The target was a type II toxin-antitoxin system RelE/ParE family toxin.

Target sequence: MIRSFANKQTKNVFLGIREKTVPDHLVTRARAKLDRINYAKELRDLNTPTGNRLERLVGVREERYSIRVSRGWRICFTWKDGDALNVDLNNHYK

Starting nanobody (VHH), numbered sequentially along the chain: DVQLVESGGGLVQPGGSLRLSCAASESISRGNVMAWYRQGPGEQRELVAVIISPEFFYYADSVKGRFTISRDNAKNMVYLLMSNLRPEDTAVYYCNRLRGDPWGQGTQVTVSS

Here is the predicted structure of the unmutated complex.
Amino acid sequence: MIRSFANKQTKNVFLGIREKTVPDHLVTRARAKLDRINYAKELRDLNTPTGNRLERLVGVREERYSIRVSRGWRICFTWKDGDALNVDLNNHYK
Amino acid sequence: DVQLVESGGGLVQPGGSLRLSCAASESISRGNVMAWYRQGPGEQRELVAVIISPEFFYYADSVKGRFTISRDNAKNMVYLLMSNLRPEDTAVYYCNRLRGDPWGQGTQVTVSS
Repeated sequence: MIRSFANKQTKNVFLGIREKTVPDHLVTRARAKLDRINYAKELRDLNTPTGNRLERLVGVREERYSIRVSRGWRICFTWKDGDALNVDLNNHYK
Repeated sequence: DVQLVESGGGLVQPGGSLRLSCAASESISRGNVMAWYRQGPGEQRELVAVIISPEFFYYADSVKGRFTISRDNAKNMVYLLMSNLRPEDTAVYYCNRLRGDPWGQGTQVTVSS
């Protein structure tokens, strides 16, 4: 389950609170992906659907992963003992 | 289907306290995000407080420092402790899973002198 968020915008999207820094057209999809992360029992649960494009991020010390929301938008998170930490909906991955 | 029954509402004076209870018909799993909402007269339902775990809480700015959400998984209960109540807290209060359906009947809280 999700234990922490990296920022207020990601938390607000998850909670259903209006967040103007995140485009409205992707909010529903992002929230659904956040729900999948929250209910995942194991990291491999996030291999489905294949559109998630689950990948481990390189160049970082912790076991950090991402799943795809849309073109240019991903949710990044640290996975530890069945929990997701520092969950971050962002657009700075190319 | 999980059924949720709210209770503990009532009439209270400004500055008073109430504890709302939410009884679930079955076990609330660790991944279920539980929340309290409220709907005032002529208003839309608004999110008041959220609990996932002992470390993840949310409170609306209007209730921060006055309201405390908690859960007892052994008893299938969610609570909202309300203190320093104000007239603007007057509403029907609902318990649900975050983004859950359907809604219960709620419990009326009225803050009036």

All structures and effects on binding described here came from computational prediction, not from laboratory measurement.

The first candidate introduced R30T/I52L/R99E into the starting nanobody, the initial template. Binder R30 had touched target M1 and paired with D83, I52 had contacted target F14, and R99 had formed a salt bridge with target D35 and a hydrogen bond to the F14 backbone. The prediction was a far worse binder. No reliable pose emerged, but a glutamate facing target D35 would plausibly be repelled.

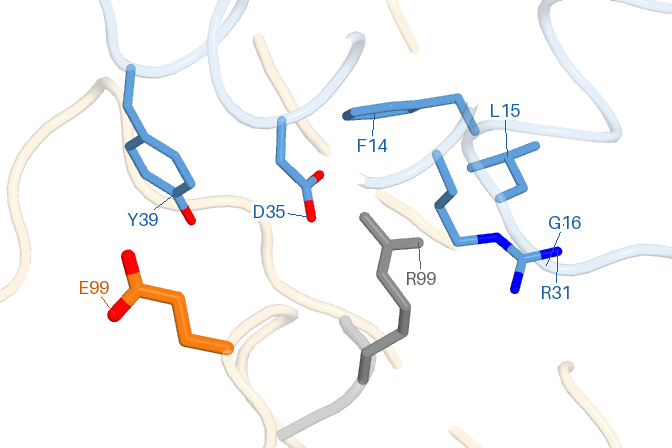
R99E overlaid on the template's pose near target F14, R31 and D35, with the old side chain gray, the new one orange and target residues blue. Dashes in these pictures mark polar contacts in a single prediction; a bond that most other predictions lack is treated as absent in the text.

In G31N/Y58F/L98Q, the binder's glycine had hydrogen-bonded through its backbone to target N38, the tyrosine had rested on target L15 and I17, and the leucine on F14 and L15. Weaker binding was computed. The complex was uncertain, although polar glutamine may have been a poor partner for two hydrophobic side chains.

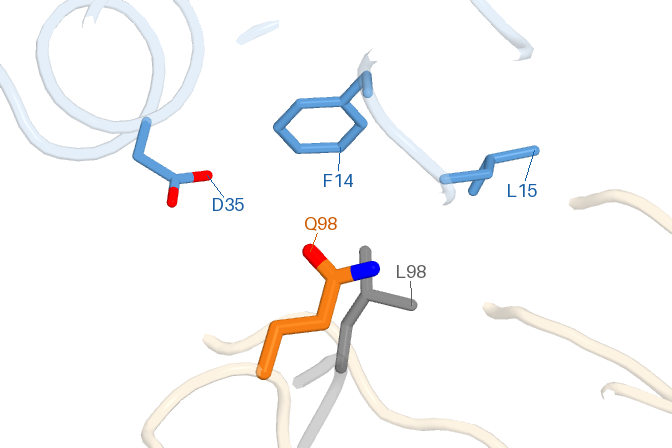
L98Q overlaid on the template's pose near target F14 and L15.

V50I/I52L/Y58N changed binder residues that had contacted target L15, F14 and the L15/I17 pair, respectively. Modeling suggested that the binder lost much of its affinity, and its placement was unresolved. Asparagine would cover less hydrophobic surface than tyrosine, though the two conservative replacements could also have disturbed the fit.

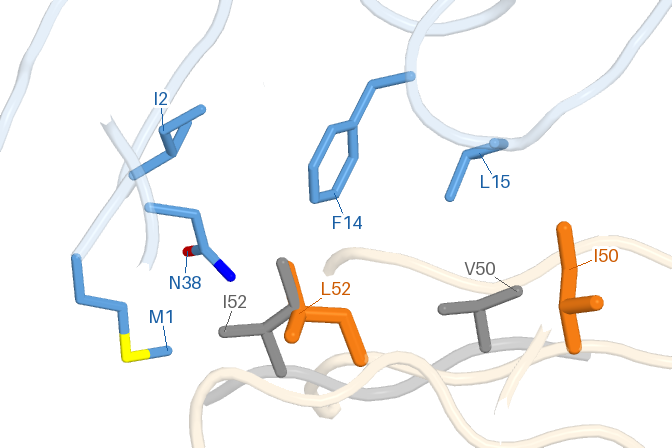
I52L and V50I beside target F14 and L15.

Y58M/L98W replaced the binder tyrosine lying against target L15 and I17 and the leucine against F14 and L15. A much poorer binder was predicted. Without a dependable structure, crowding by the bulky tryptophan and loss of the flat tyrosine ring remained only possible explanations.

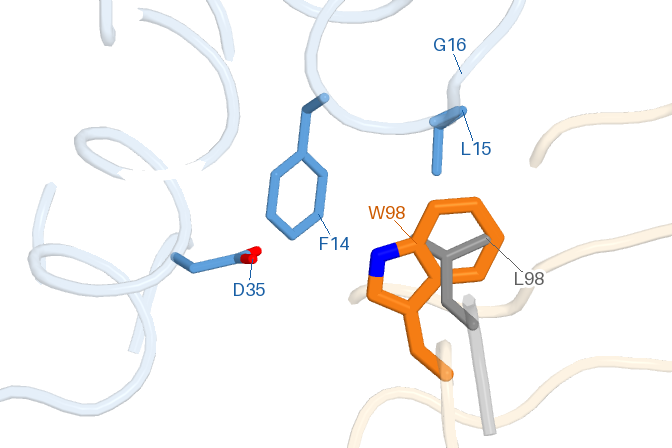
L98W beside target F14, L15 and G16.

The same two binder residues, both in contact with target L15, were exchanged in Y58P/L98G. Computed binding was far weaker, with no trustworthy pose. Glycine offers no side chain for packing and proline restricts the backbone, so either could have undermined this hydrophobic contact.

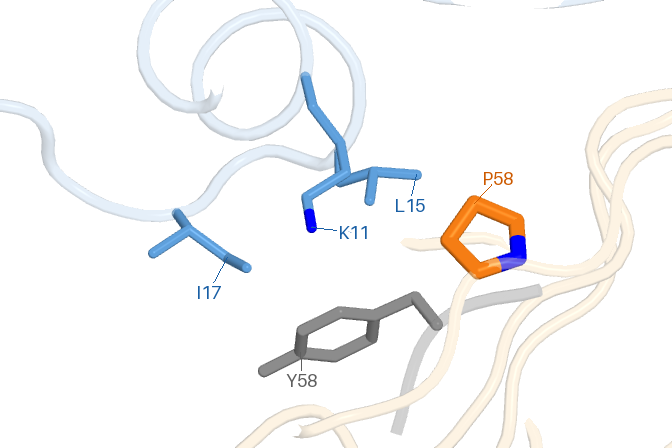
Y58P beside target K11, L15 and I17.

V33D/V50I altered the binder valines that had touched target F14 and L15, respectively. Upon these replacements, modeled affinity fell sharply. The binding geometry was unclear, but burying a charged aspartate against a phenylalanine ring would probably be costly.

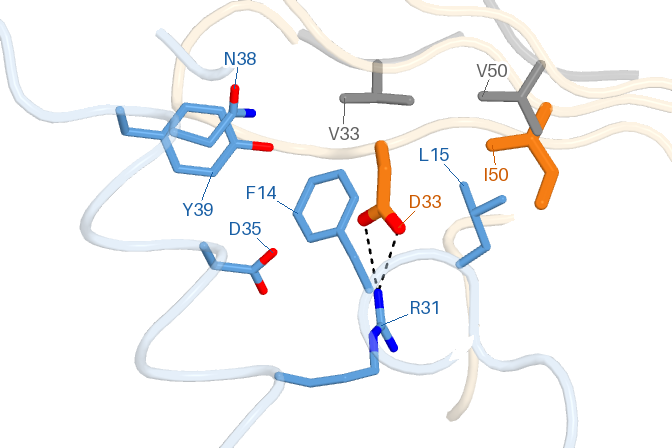
V33D and V50I near target F14, L15 and N38.

I52S/Y58K/L98V involved three binder residues that together had covered target F14, L15 and I17. The result was predicted to be a far worse binder. It could not be placed with confidence, perhaps because two smaller side chains and a charged one left too little nonpolar surface for this patch.

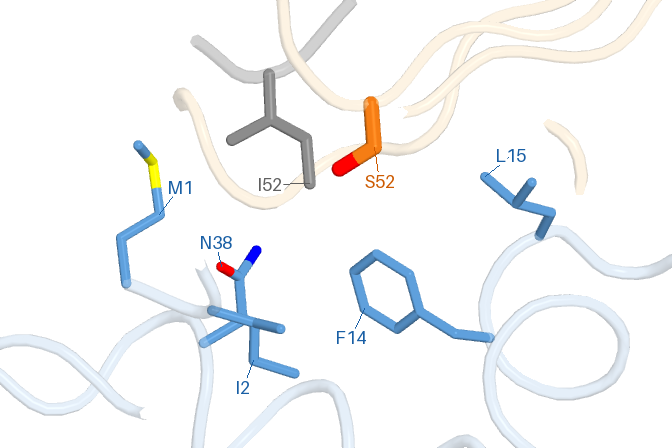
I52S near target I2, F14 and L15.

L98F/R99W put aromatic rings in CDR3, where binder L98 had contacted target F14 and L15, and R99 had engaged target F14, R31 and D35. Much weaker binding was computed, and no clear pose was obtained. Tryptophan cannot form the salt bridge to D35, and two adjacent rings may have been hard to accommodate.

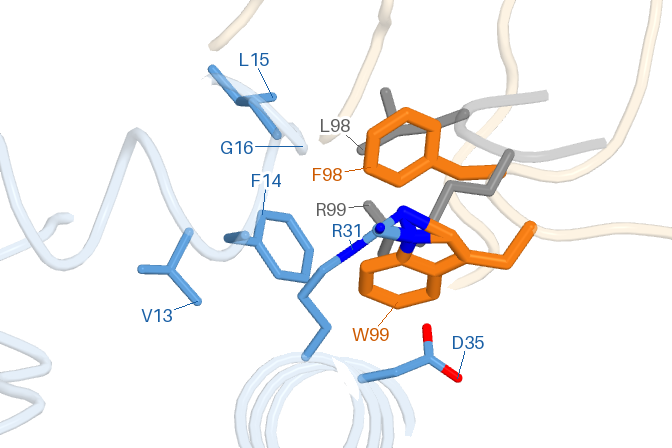
R99W and L98F near target F14, R31 and D35.

In G31S/V33L/L98I, binder G31 had bonded to target N38, while V33 and L98 had shared target F14. Modeling suggested a large loss of affinity. No reliable contacts were available to explain it, although the packing around F14 may have been sensitive to side-chain shape.

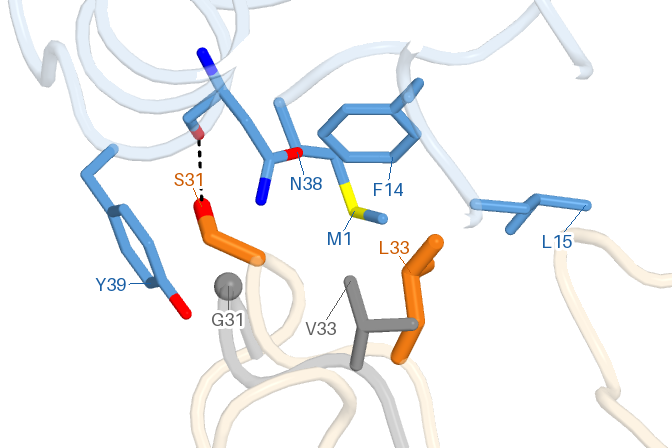
V33L and G31S near target F14, N38 and Y39.

G31I/F56N replaced the binder glycine bonded to target N38 and the phenylalanine lying against target F5 and K11. The prediction was a far better binder, which became the template. Binder N56 hydrogen-bonded to target K11 and the R3 backbone, whereas I31 made no persistent contact. Binder N32 gained packing against target M1 and hydrogen bonds to R3 and the I2 backbone, while binder R30 lost its salt bridge to target D83. Asparagine probably suited the polar groups at this edge of the site, and removing glycine may have reshaped CDR1, but neither replacement was tested alone.

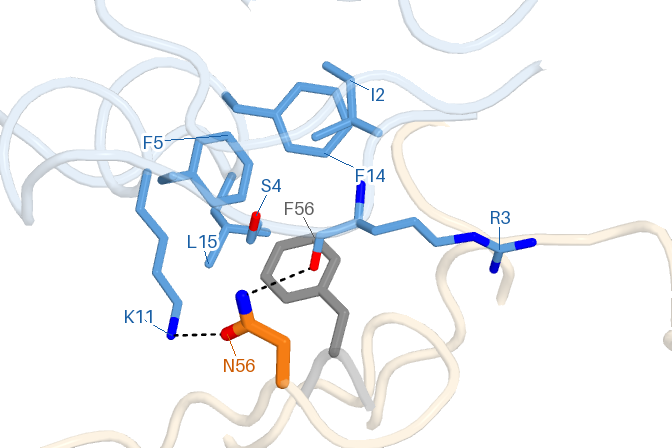
F56N beside target R3, F5 and K11.

N32D/P54L/L98Y was made on this template. Binder N32 had contacted target M1, I2, R3 and N38, P54 had grazed target R3, and L98 had rested on target F14 and L15. Far weaker binding was computed. The pose was indeterminate, but a poorly fitting tyrosine would be consistent with the earlier candidates bearing rings at position 98.

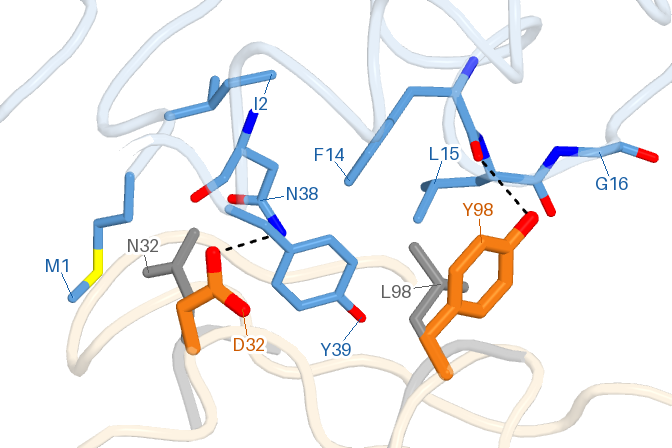
L98Y and N32D near target M1, F14, L15 and N38.

V50Y/Y58L/R99D changed two binder residues touching target L15 and the arginine paired with target D35. Modeling indicated that the binder lost a great deal of affinity, with no settled pose. Aspartate may have been repelled by D35, as proposed for glutamate, and tyrosine may have been too large for position 50.

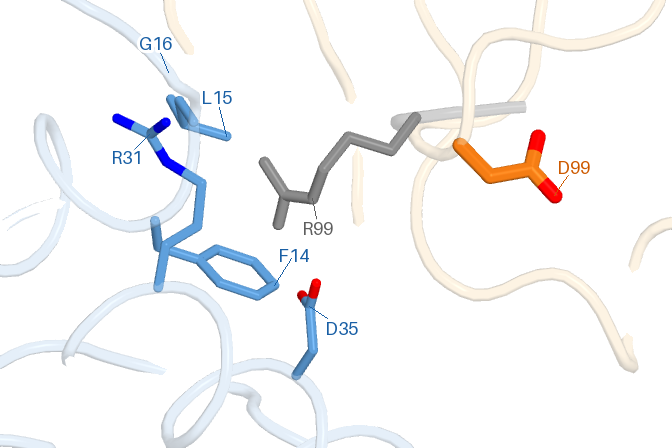
R99D overlaid on the template's pose near target F14, R31 and D35.

In N32F/P54G/L98E, the binder's asparagine had bonded to target I2, R3 and N38, the proline had brushed R3, and the leucine had contacted F14 and L15. A much worse binder was predicted. Its contacts could not be assigned, but the lost amide, a looser CDR2 and a charge beside hydrophobic residues were all plausible causes.

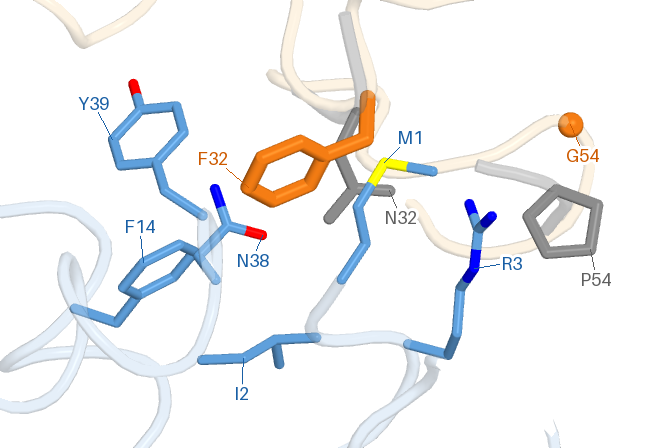
N32F and P54G overlaid on the template's pose near target M1, R3 and N38.

S29F/N32D/E55D combined two binder positions lacking stable contacts, 29 and 55, with the asparagine that had engaged target M1, I2, R3 and N38. Tighter binding was computed, and this candidate became the template. Binder D55 formed a salt bridge with target R3, D32 traded the former contacts for a hydrogen bond to target Y39, and F29 had no lasting partner. Binder I31 and I52 gained packing on target Y39 and L15, respectively, and binder S53 exchanged a backbone hydrogen bond to target R3 for packing. The shorter acid at 55 may have positioned its charge better, although its contribution was not isolated.

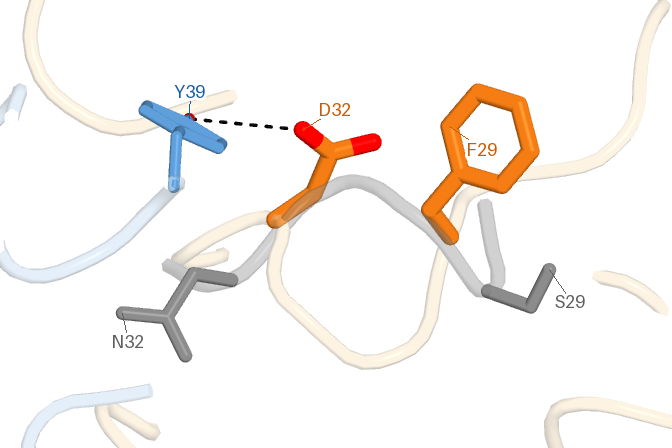
N32D and S29F with target Y39, the previous binder overlaid on the new pose.

In D32N/V33T/M34L, binder D32 had bonded to target Y39, V33 had touched target F14, and M34 had made no consistent contact. Modeling suggested that the binder gained affinity, and all three replacements were carried forward. The restored N32 lay against target M1 and Y39, bonded to the N38 backbone, and used its own backbone to bond to Y39. T33 kept the contact with target F14 and added a hydrogen bond to N38. Binder I52 and P54 gained packing on target K11 and R3, respectively, whereas binder I31 and L98 lost theirs on target Y39 and L15, and binder R30 approached the like-charged target K41. Threonine, shaped like valine but carrying a hydroxyl, plausibly suited this boundary between nonpolar and polar surface.

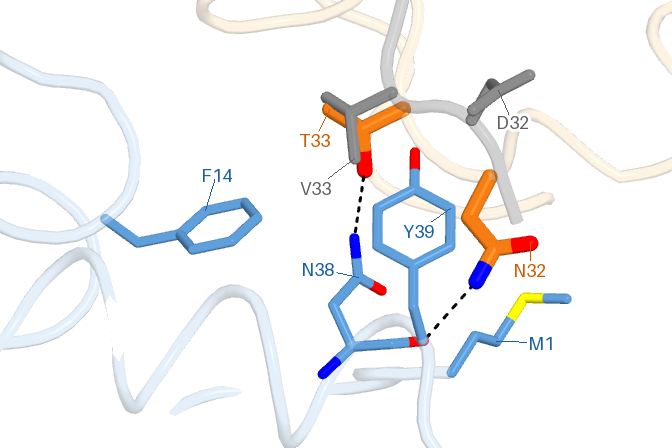
D32N and V33T beside target M1, F14, N38 and Y39.

N32D/S53G/Y58F followed. Binder N32 had engaged target M1, N38 and Y39, S53 had touched target M1 and R3 and bonded to the I2 backbone, and Y58 had covered target L15 and I17. The prediction was a far worse binder. D32 and G53 only grazed target Y39 and M1, respectively, F58 retained only target L15, and binder T33 lost its packing on target F14. Because D32 had earlier appeared in an improved candidate, the decline probably reflected its context or the combined losses.

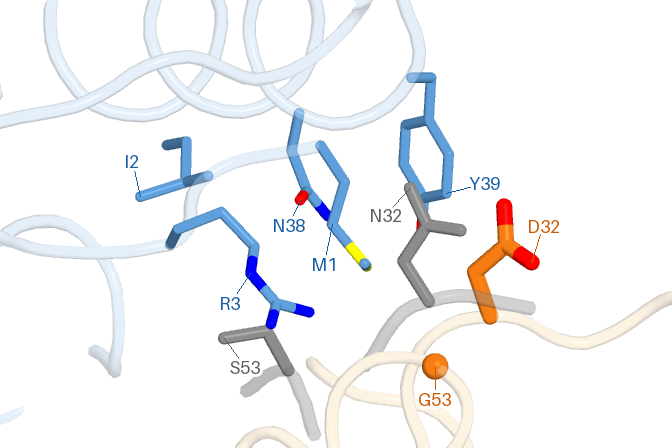
N32D and S53G near target M1, I2, N38 and Y39.

In F57L/L98I/R99K, binder F57 had bonded through its backbone to target K11, L98 had touched target F14, and R99 had engaged target F14, R31 and D35. Computed binding was weaker. L57 kept the backbone bond and I98 shifted to target L15, but K99 held no stable contact, and binder P54 lost its packing on target R3. Positive charge alone therefore seemed insufficient at 99, perhaps because lysine lacks arginine's reach and broad hydrogen-bonding group.

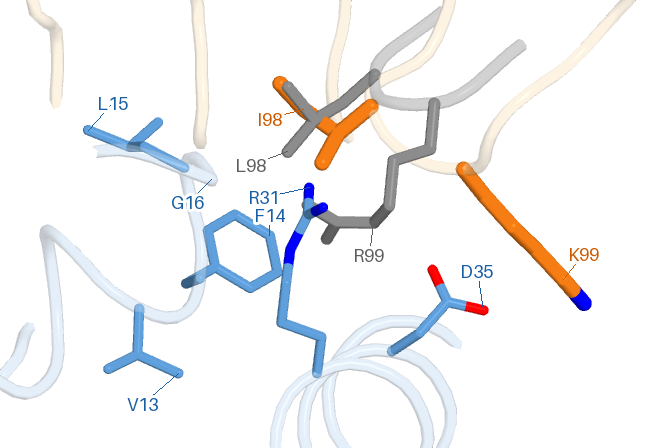
R99K and L98I near target F14, L15, R31 and D35.

I31V/T33V replaced a binder isoleucine that had only brushed target Y39 and the threonine engaging target F14 and N38. Modeling pointed to a large drop in affinity. V31 remained marginal, while V33 only skimmed target F14, N38 and Y39. Binder N32 lost its packing on target M1 and its bond to the N38 backbone, although binder L98 regained target L15. The threonine hydroxyl may thus have helped hold this stretch of CDR1 in place.

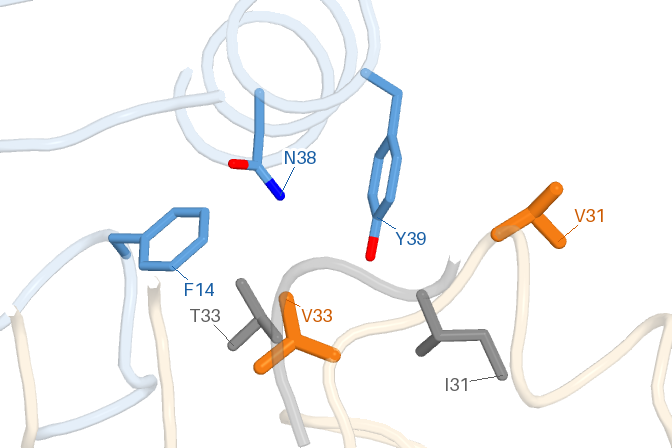
T33V and I31V beside target F14, N38 and Y39.

N56E/R99H changed the binder asparagine bonded to target R3 and K11 and the arginine paired with target D35. A worse binder was predicted. E56 lay against target F5 and formed a salt bridge with K11, but lacked the bond to the R3 backbone. H99 kept the bond to the target F14 backbone and touched L15 and R31, but did not pair with D35. Binder I52 also lost contact with target K11. The new salt bridge apparently did not offset these losses.

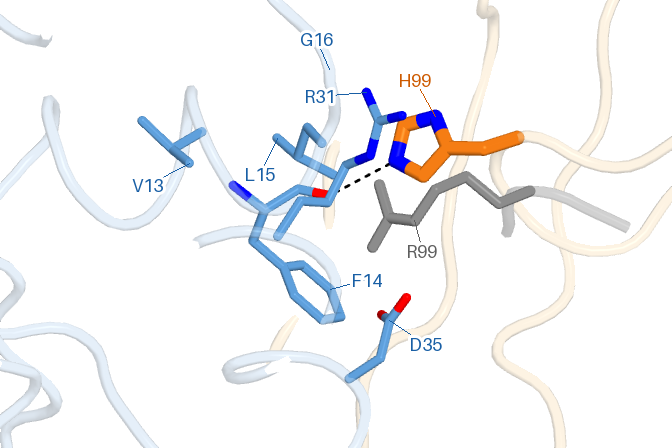
R99H near target F14, L15, R31 and D35.

The best design overall was the template obtained with D32N/V33T/M34L. It differed from the start by S29F/G31I/V33T/M34L/E55D/F56N and was predicted to bind far better, with a confidently modeled interface.

Final sequence: DVQLVESGGGLVQPGGSLRLSCAASESIFRINTLAWYRQGPGEQRELVAVIISPDNFYYADSVKGRFTISRDNAKNMVYLLMSNLRPEDTAVYYCNRLRGDPWGQGTQVTVSS

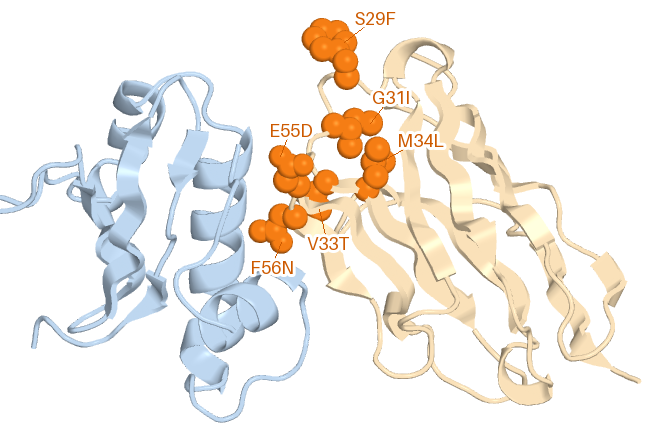
The final complex, with the target pale blue, the binder pale orange and side chains differing from the start as orange spheres.

Overall, the predictions favored a hydrophobic center bordered by specific polar contacts. Binder L47, V50, I52, Y58 and L98 covered the patch formed by target F14, L15 and I17, with aliphatic side chains and tyrosine at 58 preferred. In CDR1, the favored combination was asparagine at 32 and threonine at 33, facing target N38 and Y39. In CDR2, short polar side chains were favored: serine at 53 for the target I2 backbone, aspartate at 55 for target R3, and asparagine at 56 for target K11 and the R3 backbone. In CDR3, arginine at 99 linked target D35 and the F14 backbone despite the nearby positive charge of target R31. Binder positions 29, 31 and 34 had no clear role in the final contacts.

The predictions disfavored charges, added bulk or shortened side chains in the hydrophobic center, as well as loss of the arginine at 99. Every candidate altering binder position 50, 52, 58, 98 or 99 fared worse, even with conservative replacements, although these always came in combination and their individual costs remained unknown.